# Binding the anti-sigma factor antagonist from Planctomycetales: interface notes

The site on this target is a mixed surface. Two helices and nearby loops offer a greasy strip of leucine, isoleucine and valine, broken up by small alanine, serine and threonine residues and edged with charged groups, mostly acids. A binder has to bury enough oily surface to hold on, fit side chains beside very small neighbors, and avoid stranding polar groups where water is squeezed out. Proteins of this family take part in the partner switching that controls bacterial transcription.

The binder is a 78-residue helical minibinder, and helices 1 and 3 face the target. Every complex here is a computer model and every outcome a calculation on it; nothing has been measured.

Target sequence: MFQKTCQGTVHIISGSDAITSKSADELNAFLDECLSKGQPRIVLNLEQIPLLDSAGLTLLLDTSDRCAQRGGLLQLASPNSLCSDILRATGVGDSFEVFDNVTDAVRSFAR

Starting binder sequence: DERRRRRRESLELFEEIVEAGVEFRRAEERGDRELKLKARARMLRLRRESVSSGKEALFAVALRYARQLYRARAAAEQ

In the starting model, binder helix 1 lays R7, S10, L11, F14 and E15 along target residues S54, L57, L61, I86, T90, G91 and S95. Binder helix 3 sets L58 and V61 over D85, I86, A89 and T90, pairs R64 with D85, and rests Y65 on the L51–D53 loop. This design is the first incumbent.

## Helix 1 along L57, L61 and T90

Round 1 is a single swap, S10→A. The calculation sees no real change, and the incumbent stays. The binder's serine rests against the target's T90, and alanine does the same. The serine hydroxyl makes no recorded hydrogen bond, so losing it probably costs little.

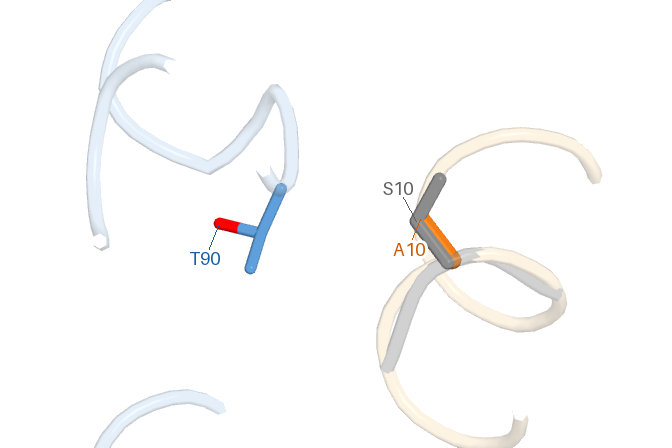
Close-up of S10→A beside target T90, with the old side chain gray, the new one orange and the target blue. The close-ups each come from a single predicted structure, whose polar contacts are dashed; a bond that most other predictions lack is treated as absent in the text.

Round 2 pairs R7→H with L11→H, and the pair is disfavored by the calculation, a plain loss. In the incumbent, R7 covers target L61 and G91 and hydrogen-bonds to S95, while L11 sits on S54, L57 and T90. The model places neither histidine reliably. Histidine is more polar than leucine, which may suit L57 poorly, but the two swaps can't be separated. The incumbent is kept.

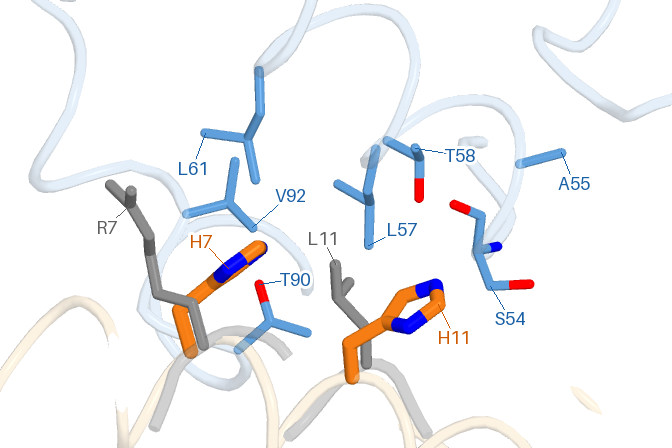
Close-up of R7→H and L11→H near target residues S54, L57, L61, T90 and V92.

## Helix 3 over A89, T90 and the L51–D53 loop

Round 3 joins L58→F and Y65→H. It brings a predicted loss, so the incumbent holds. Binder L58 covers the target's A89 and T90, and Y65 lies on L51, L52 and D53; neither replacement gets a dependable position. Phenylalanine may be too bulky for the spot L58 fills, though histidine at 65 could equally be at fault.

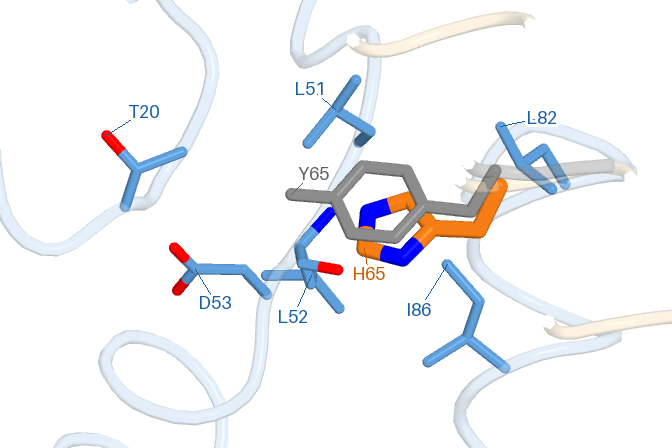
Close-up of Y65→H near target residues L51, L52, D53, L82 and I86.

Round 4 puts aromatics on both helices, L11→W and L58→Y. This too is disfavored, and the design is dropped. The leucines' contacts, with S54, L57 and T90 from L11 and with A89 and T90 from L58, give way to rings the model can't place with confidence. Size is the likely problem, at one position or both.

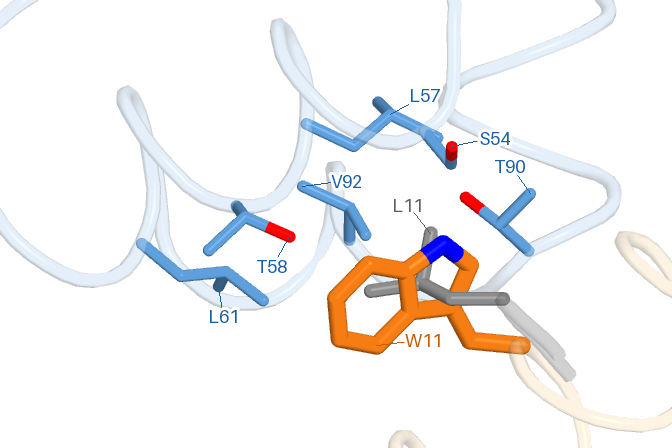
Close-up of L11→W near target residues S54, L57, L61, T90 and V92.

Round 5 tests L58→A alone, and the result is a predicted loss. The incumbent therefore remains. Leucine's hold on target A89 and T90 is no longer modelled with confidence. Alanine is probably too short to fill the space, and here no second swap clouds the reading.

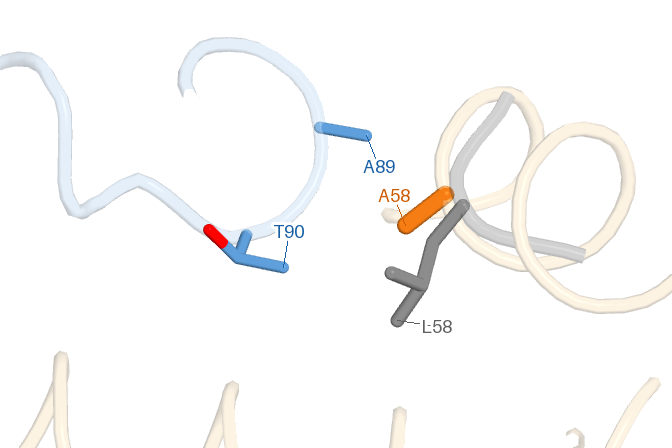
Close-up of L58→A beside target residues A89 and T90.

## Both helices around R88 to V92

Round 6 combines R7→F and L11→N, which the calculation disfavors; the incumbent stands. R7's contacts with target L61, G91 and S95 and L11's with S54, L57 and T90 are replaced by side chains without a trustworthy placement. Asparagine is polar where leucine met a greasy neighbor, a plausible cause, but phenylalanine at 7 isn't tested apart from it.

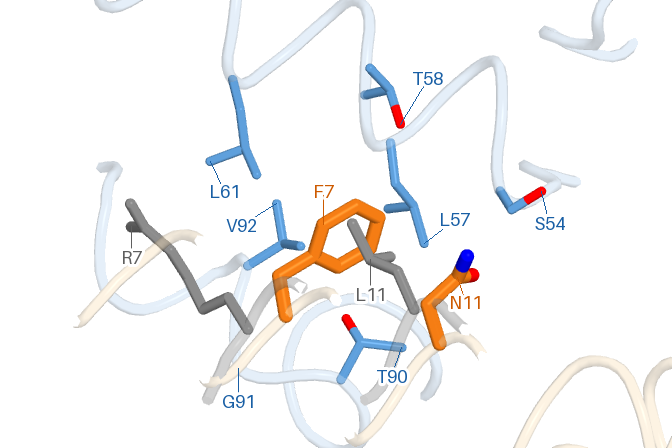
Close-up of R7→F and L11→N near target residues S54, L57, L61, T90, G91 and V92.

Round 7 couples A57→D with L58→V. The prediction is level with the incumbent, which is retained. D57 only grazes target A89, as A57 did, while V58 keeps a slight touch on A89 and loses T90. Valine is shorter than leucine but still oily, which may soften the cost; a small benefit from D57 could also be hiding a loss.

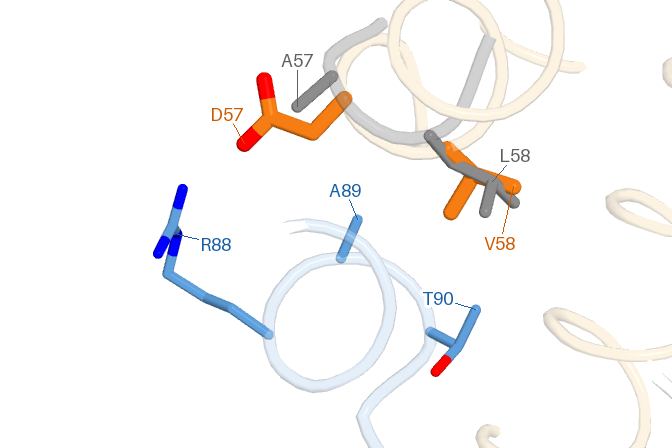
Close-up of A57→D and L58→V near target residues R88, A89 and T90.

Round 8 keeps L58 and makes R7→M with A57→D. The pair earns a predicted gain and becomes the new incumbent. M7 still covers target L61 and G91 and adds V92, giving up R7's hydrogen bond to S95. D57 now forms a salt bridge with the target's R88. Flexible, oily methionine and a well-matched charge both make sense here, but neither can claim the gain alone.

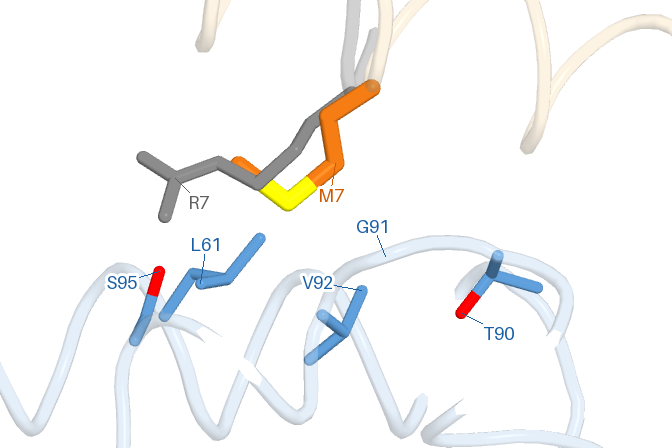
Close-up of R7→M near target residues L61, T90, G91, V92 and S95.

## Helix 3 along D85, L82 and the D53 loop

Round 9 is V61→L, a predicted loss that leaves the incumbent in place. Binder V61 nestles against the target's D85, I86 and A89, and the model gives no firm position for leucine there. Since both side chains are oily, the extra length is the likelier problem.

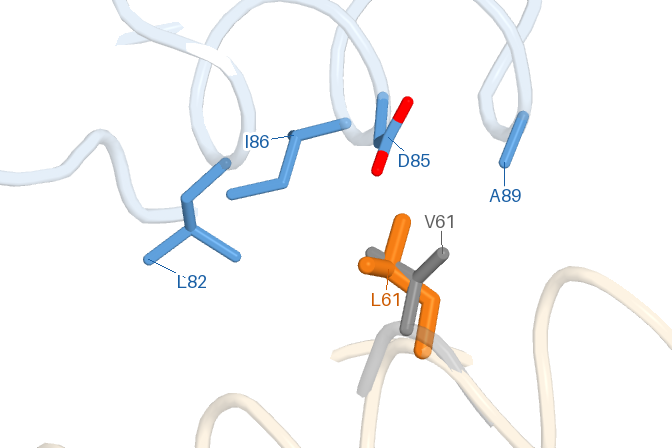
Close-up of V61→L near target residues L82, D85, I86 and A89.

Round 10 swaps R64→V, and the calculation calls it even. The incumbent carries on. The salt bridge from R64 to target D85 disappears, leaving valine with a faint touch on L82. Charged groups pay to shed water when they pair, so this bridge may add little overall.

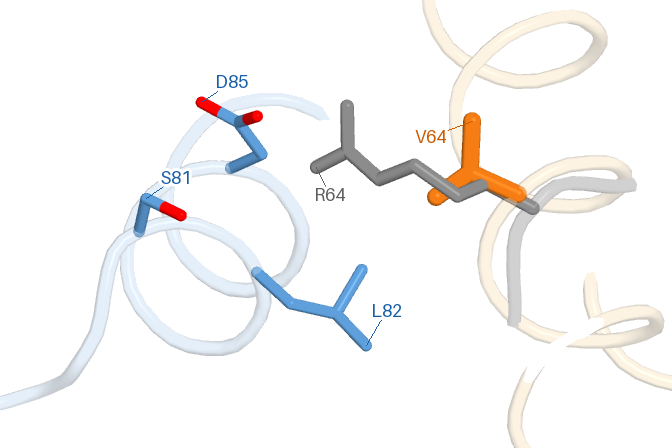
Close-up of R64→V near target residues S81, L82 and D85.

Round 11 trims one hydroxyl with Y65→F, again with no meaningful predicted difference, and the incumbent is unchanged. The ring stays on target L51, L52, D53 and I86, losing only its contact with L82. The tyrosine hydroxyl has no recorded hydrogen bond, so its removal is plausibly cheap.

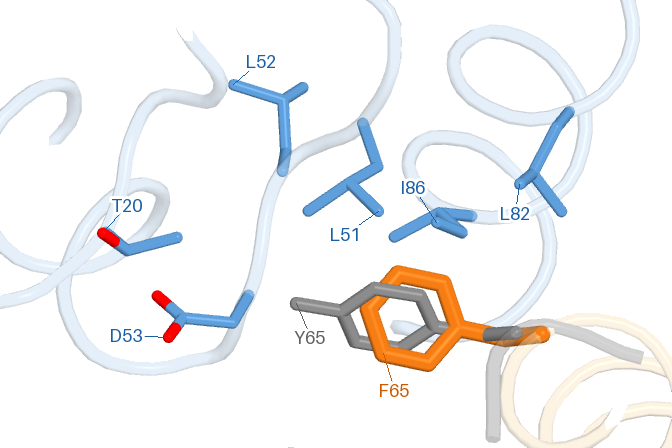
Close-up of Y65→F near target residues L51, L52, D53, L82 and I86.

## Core and rim positions in combination

Round 12 places glutamine twice, L58→Q and R64→Q. The predicted loss is large, and the incumbent stays. L58's cover over target A89 and T90 and R64's bridge to D85 both lose a confident model. Polar glutamine probably suits the oily contact at 58 badly. Position 64 tolerates valine, yet glutamine there is never tried by itself.

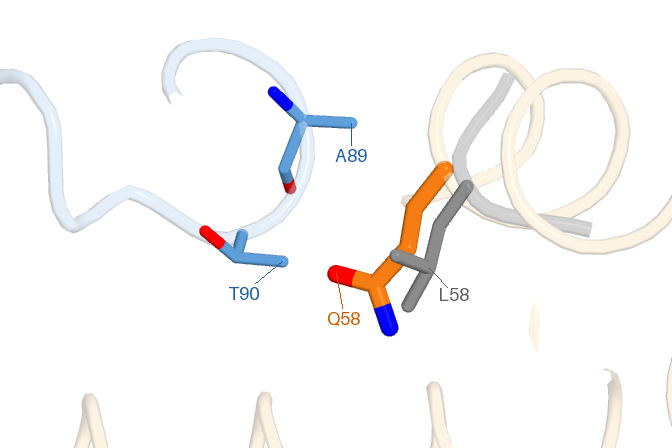
Close-up of L58→Q beside target residues A89 and T90.

Round 13 joins L11→A to Y65→F and is heavily disfavored; the incumbent survives. L11, which now touches target L57, T90 and V92, shrinks to an alanine with no reliable placement, and the ring at 65 loses its clear position too. Because Y65→F alone is neutral on this same incumbent, suspicion falls on L11→A, probably through lost oily bulk.

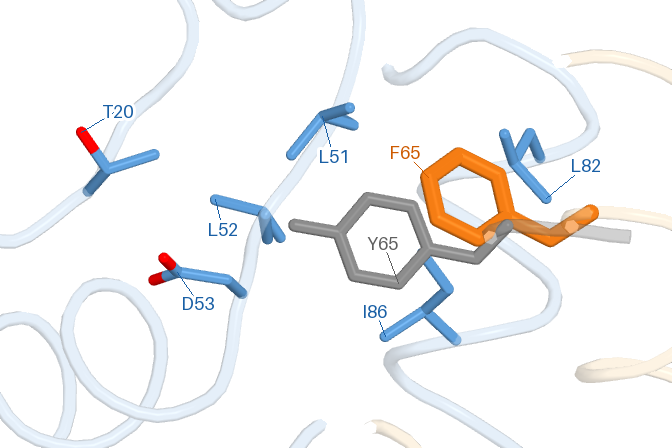
Close-up of Y65→F near target residues L51, L52, D53, L82 and I86.

Round 14 brings together E15→V and V61→I, with a large predicted loss. The incumbent is kept. E15's hydrogen bond to target S54 goes, as does the confident fit of V61 against D85, I86 and A89. Isoleucine, like the leucine of round 9, is larger than valine and may crowd this spot, but the share owed to E15→V is unknown.

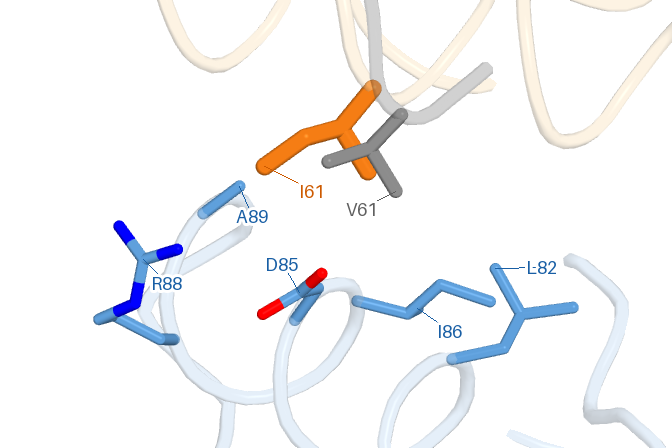
Close-up of V61→I near target residues L82, D85, I86, R88 and A89.

Round 15 returns to position 58 with L58→S alone, and the calculation disfavors it. The incumbent holds its place. Leucine's contacts with target A89 and T90 are not confidently replaced. Serine is both small and polar, so it likely gives up the oily cover that leucine supplies.

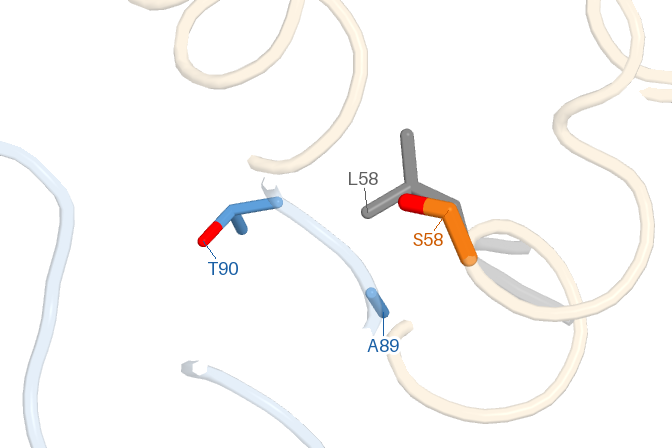
Close-up of L58→S beside target residues A89 and T90.

## Helix 1 at S54 and L57, and across to the D53 loop

Round 16 is L11→I by itself. It is favored, a clear predicted gain, and the design becomes the incumbent. I11 keeps target L57 and V92, picks up S54 and releases T90; nearby, E15 now rests on S54 while M7 loses V92. Isoleucine has leucine's bulk in a different shape, which may fit this groove better.

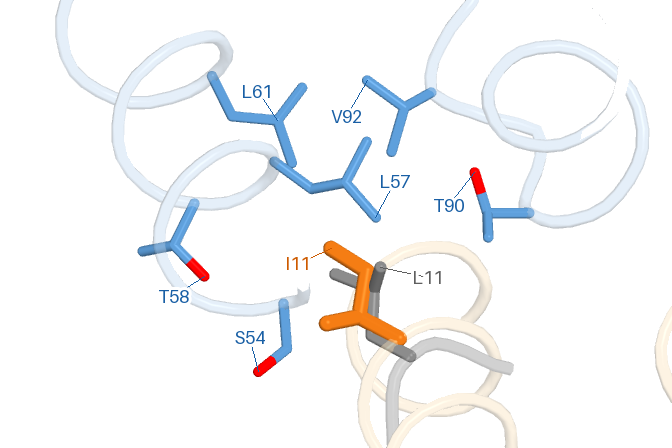
Close-up of L11→I near target residues S54, L57, L61, T90 and V92.

Round 17 makes R4→H and F14→E together, and the predicted loss is large. The incumbent remains. R4 gives up its salt bridge with target D65 and its contact with L61, and F14's broad cover of L57, I86 and T90 thins to light touches. A new hydrogen bond from Y65 to the backbone of D53 doesn't make up for this. A charged glutamate probably sits poorly against greasy L57 and I86, though R4→H may share the blame.

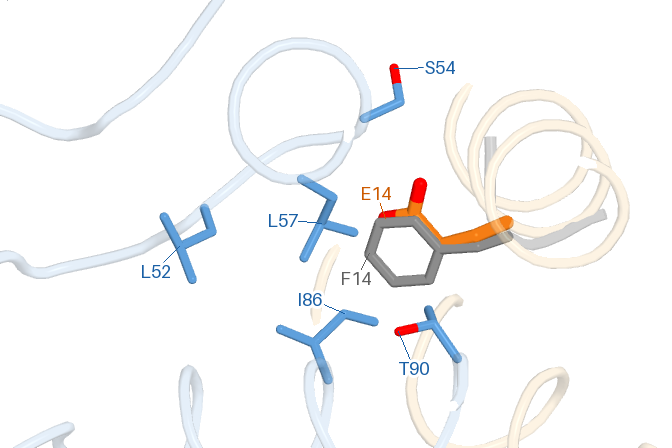
Close-up of F14→E near target residues L52, S54, L57, I86 and T90.

Round 18 couples E15→K with Y65→A. The calculation favors it strongly, and it replaces the incumbent. K15 stays on target S54, while A65 keeps only light touches on L51, L82 and I86. Around them, M7 regains V92, F14 reaches D53 and R64 reaches L82, though R4 loses L61. Removing a large ring may let neighbors settle closer, but the contacts don't fully explain so large a gain, or divide it between the swaps.

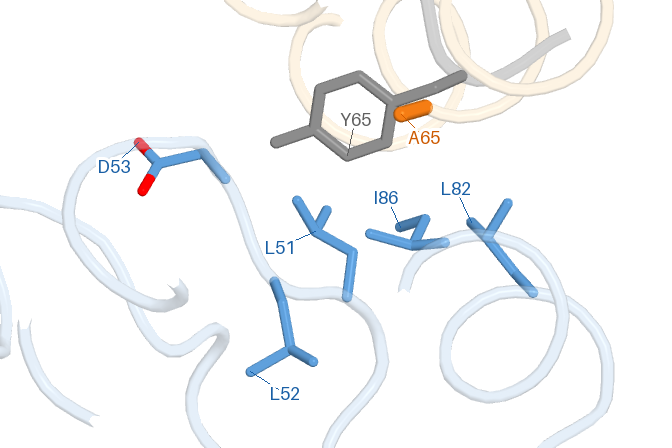
Close-up of Y65→A near target residues L51, L52, D53, L82 and I86.

## The best design overall

The round 18 design is the best of the series, with a large predicted gain over the start. It carries R7→M, L11→I, E15→K, A57→D and Y65→A.

Final binder sequence: DERRRRMRESIELFKEIVEAGVEFRRAEERGDRELKLKARARMLRLRRESVSSGKEDLFAVALRAARQLYRARAAAEQ

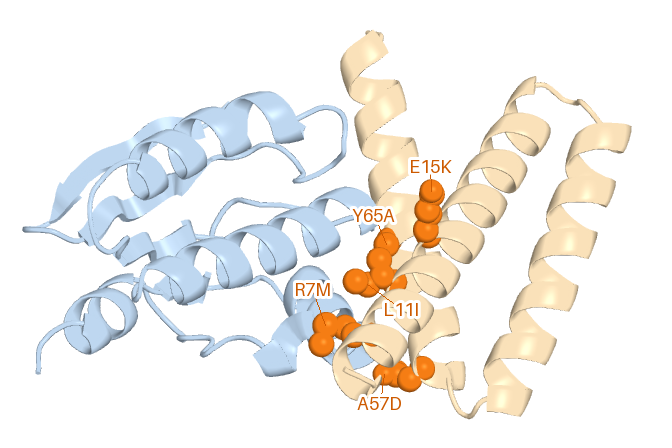
The whole final complex, target pale blue and binder pale orange, with the side chains that differ from the start as orange spheres.

## What this target wants from a binder

The predictions favor an oily core from both binder helices. On helix 1, position 11 wants a mid-sized branched aliphatic over L57, with isoleucine ahead of leucine; alanine, polar and bulky aromatic choices all appear in losing pairs. F14 gives broad aromatic cover over L57, I86 and T90, and a charge there looks risky. Methionine at 7 suits L61, G91 and V92, though its gain comes jointly with D57.

On helix 3, keep leucine at 58 over A89 and T90: alanine and serine each lose alone, and valine is only level, in a pair. Keep valine at 61, since leucine loses alone and isoleucine loses in a pair.

Charges belong at the rim. D57 can meet R88, and R4 can meet D65, while R64's bridge to D85 seems dispensable. Position 10 accepts serine or alanine. At 65, the aromatic ring isn't essential: alanine does well alongside K15, but which of the two matters more remains open.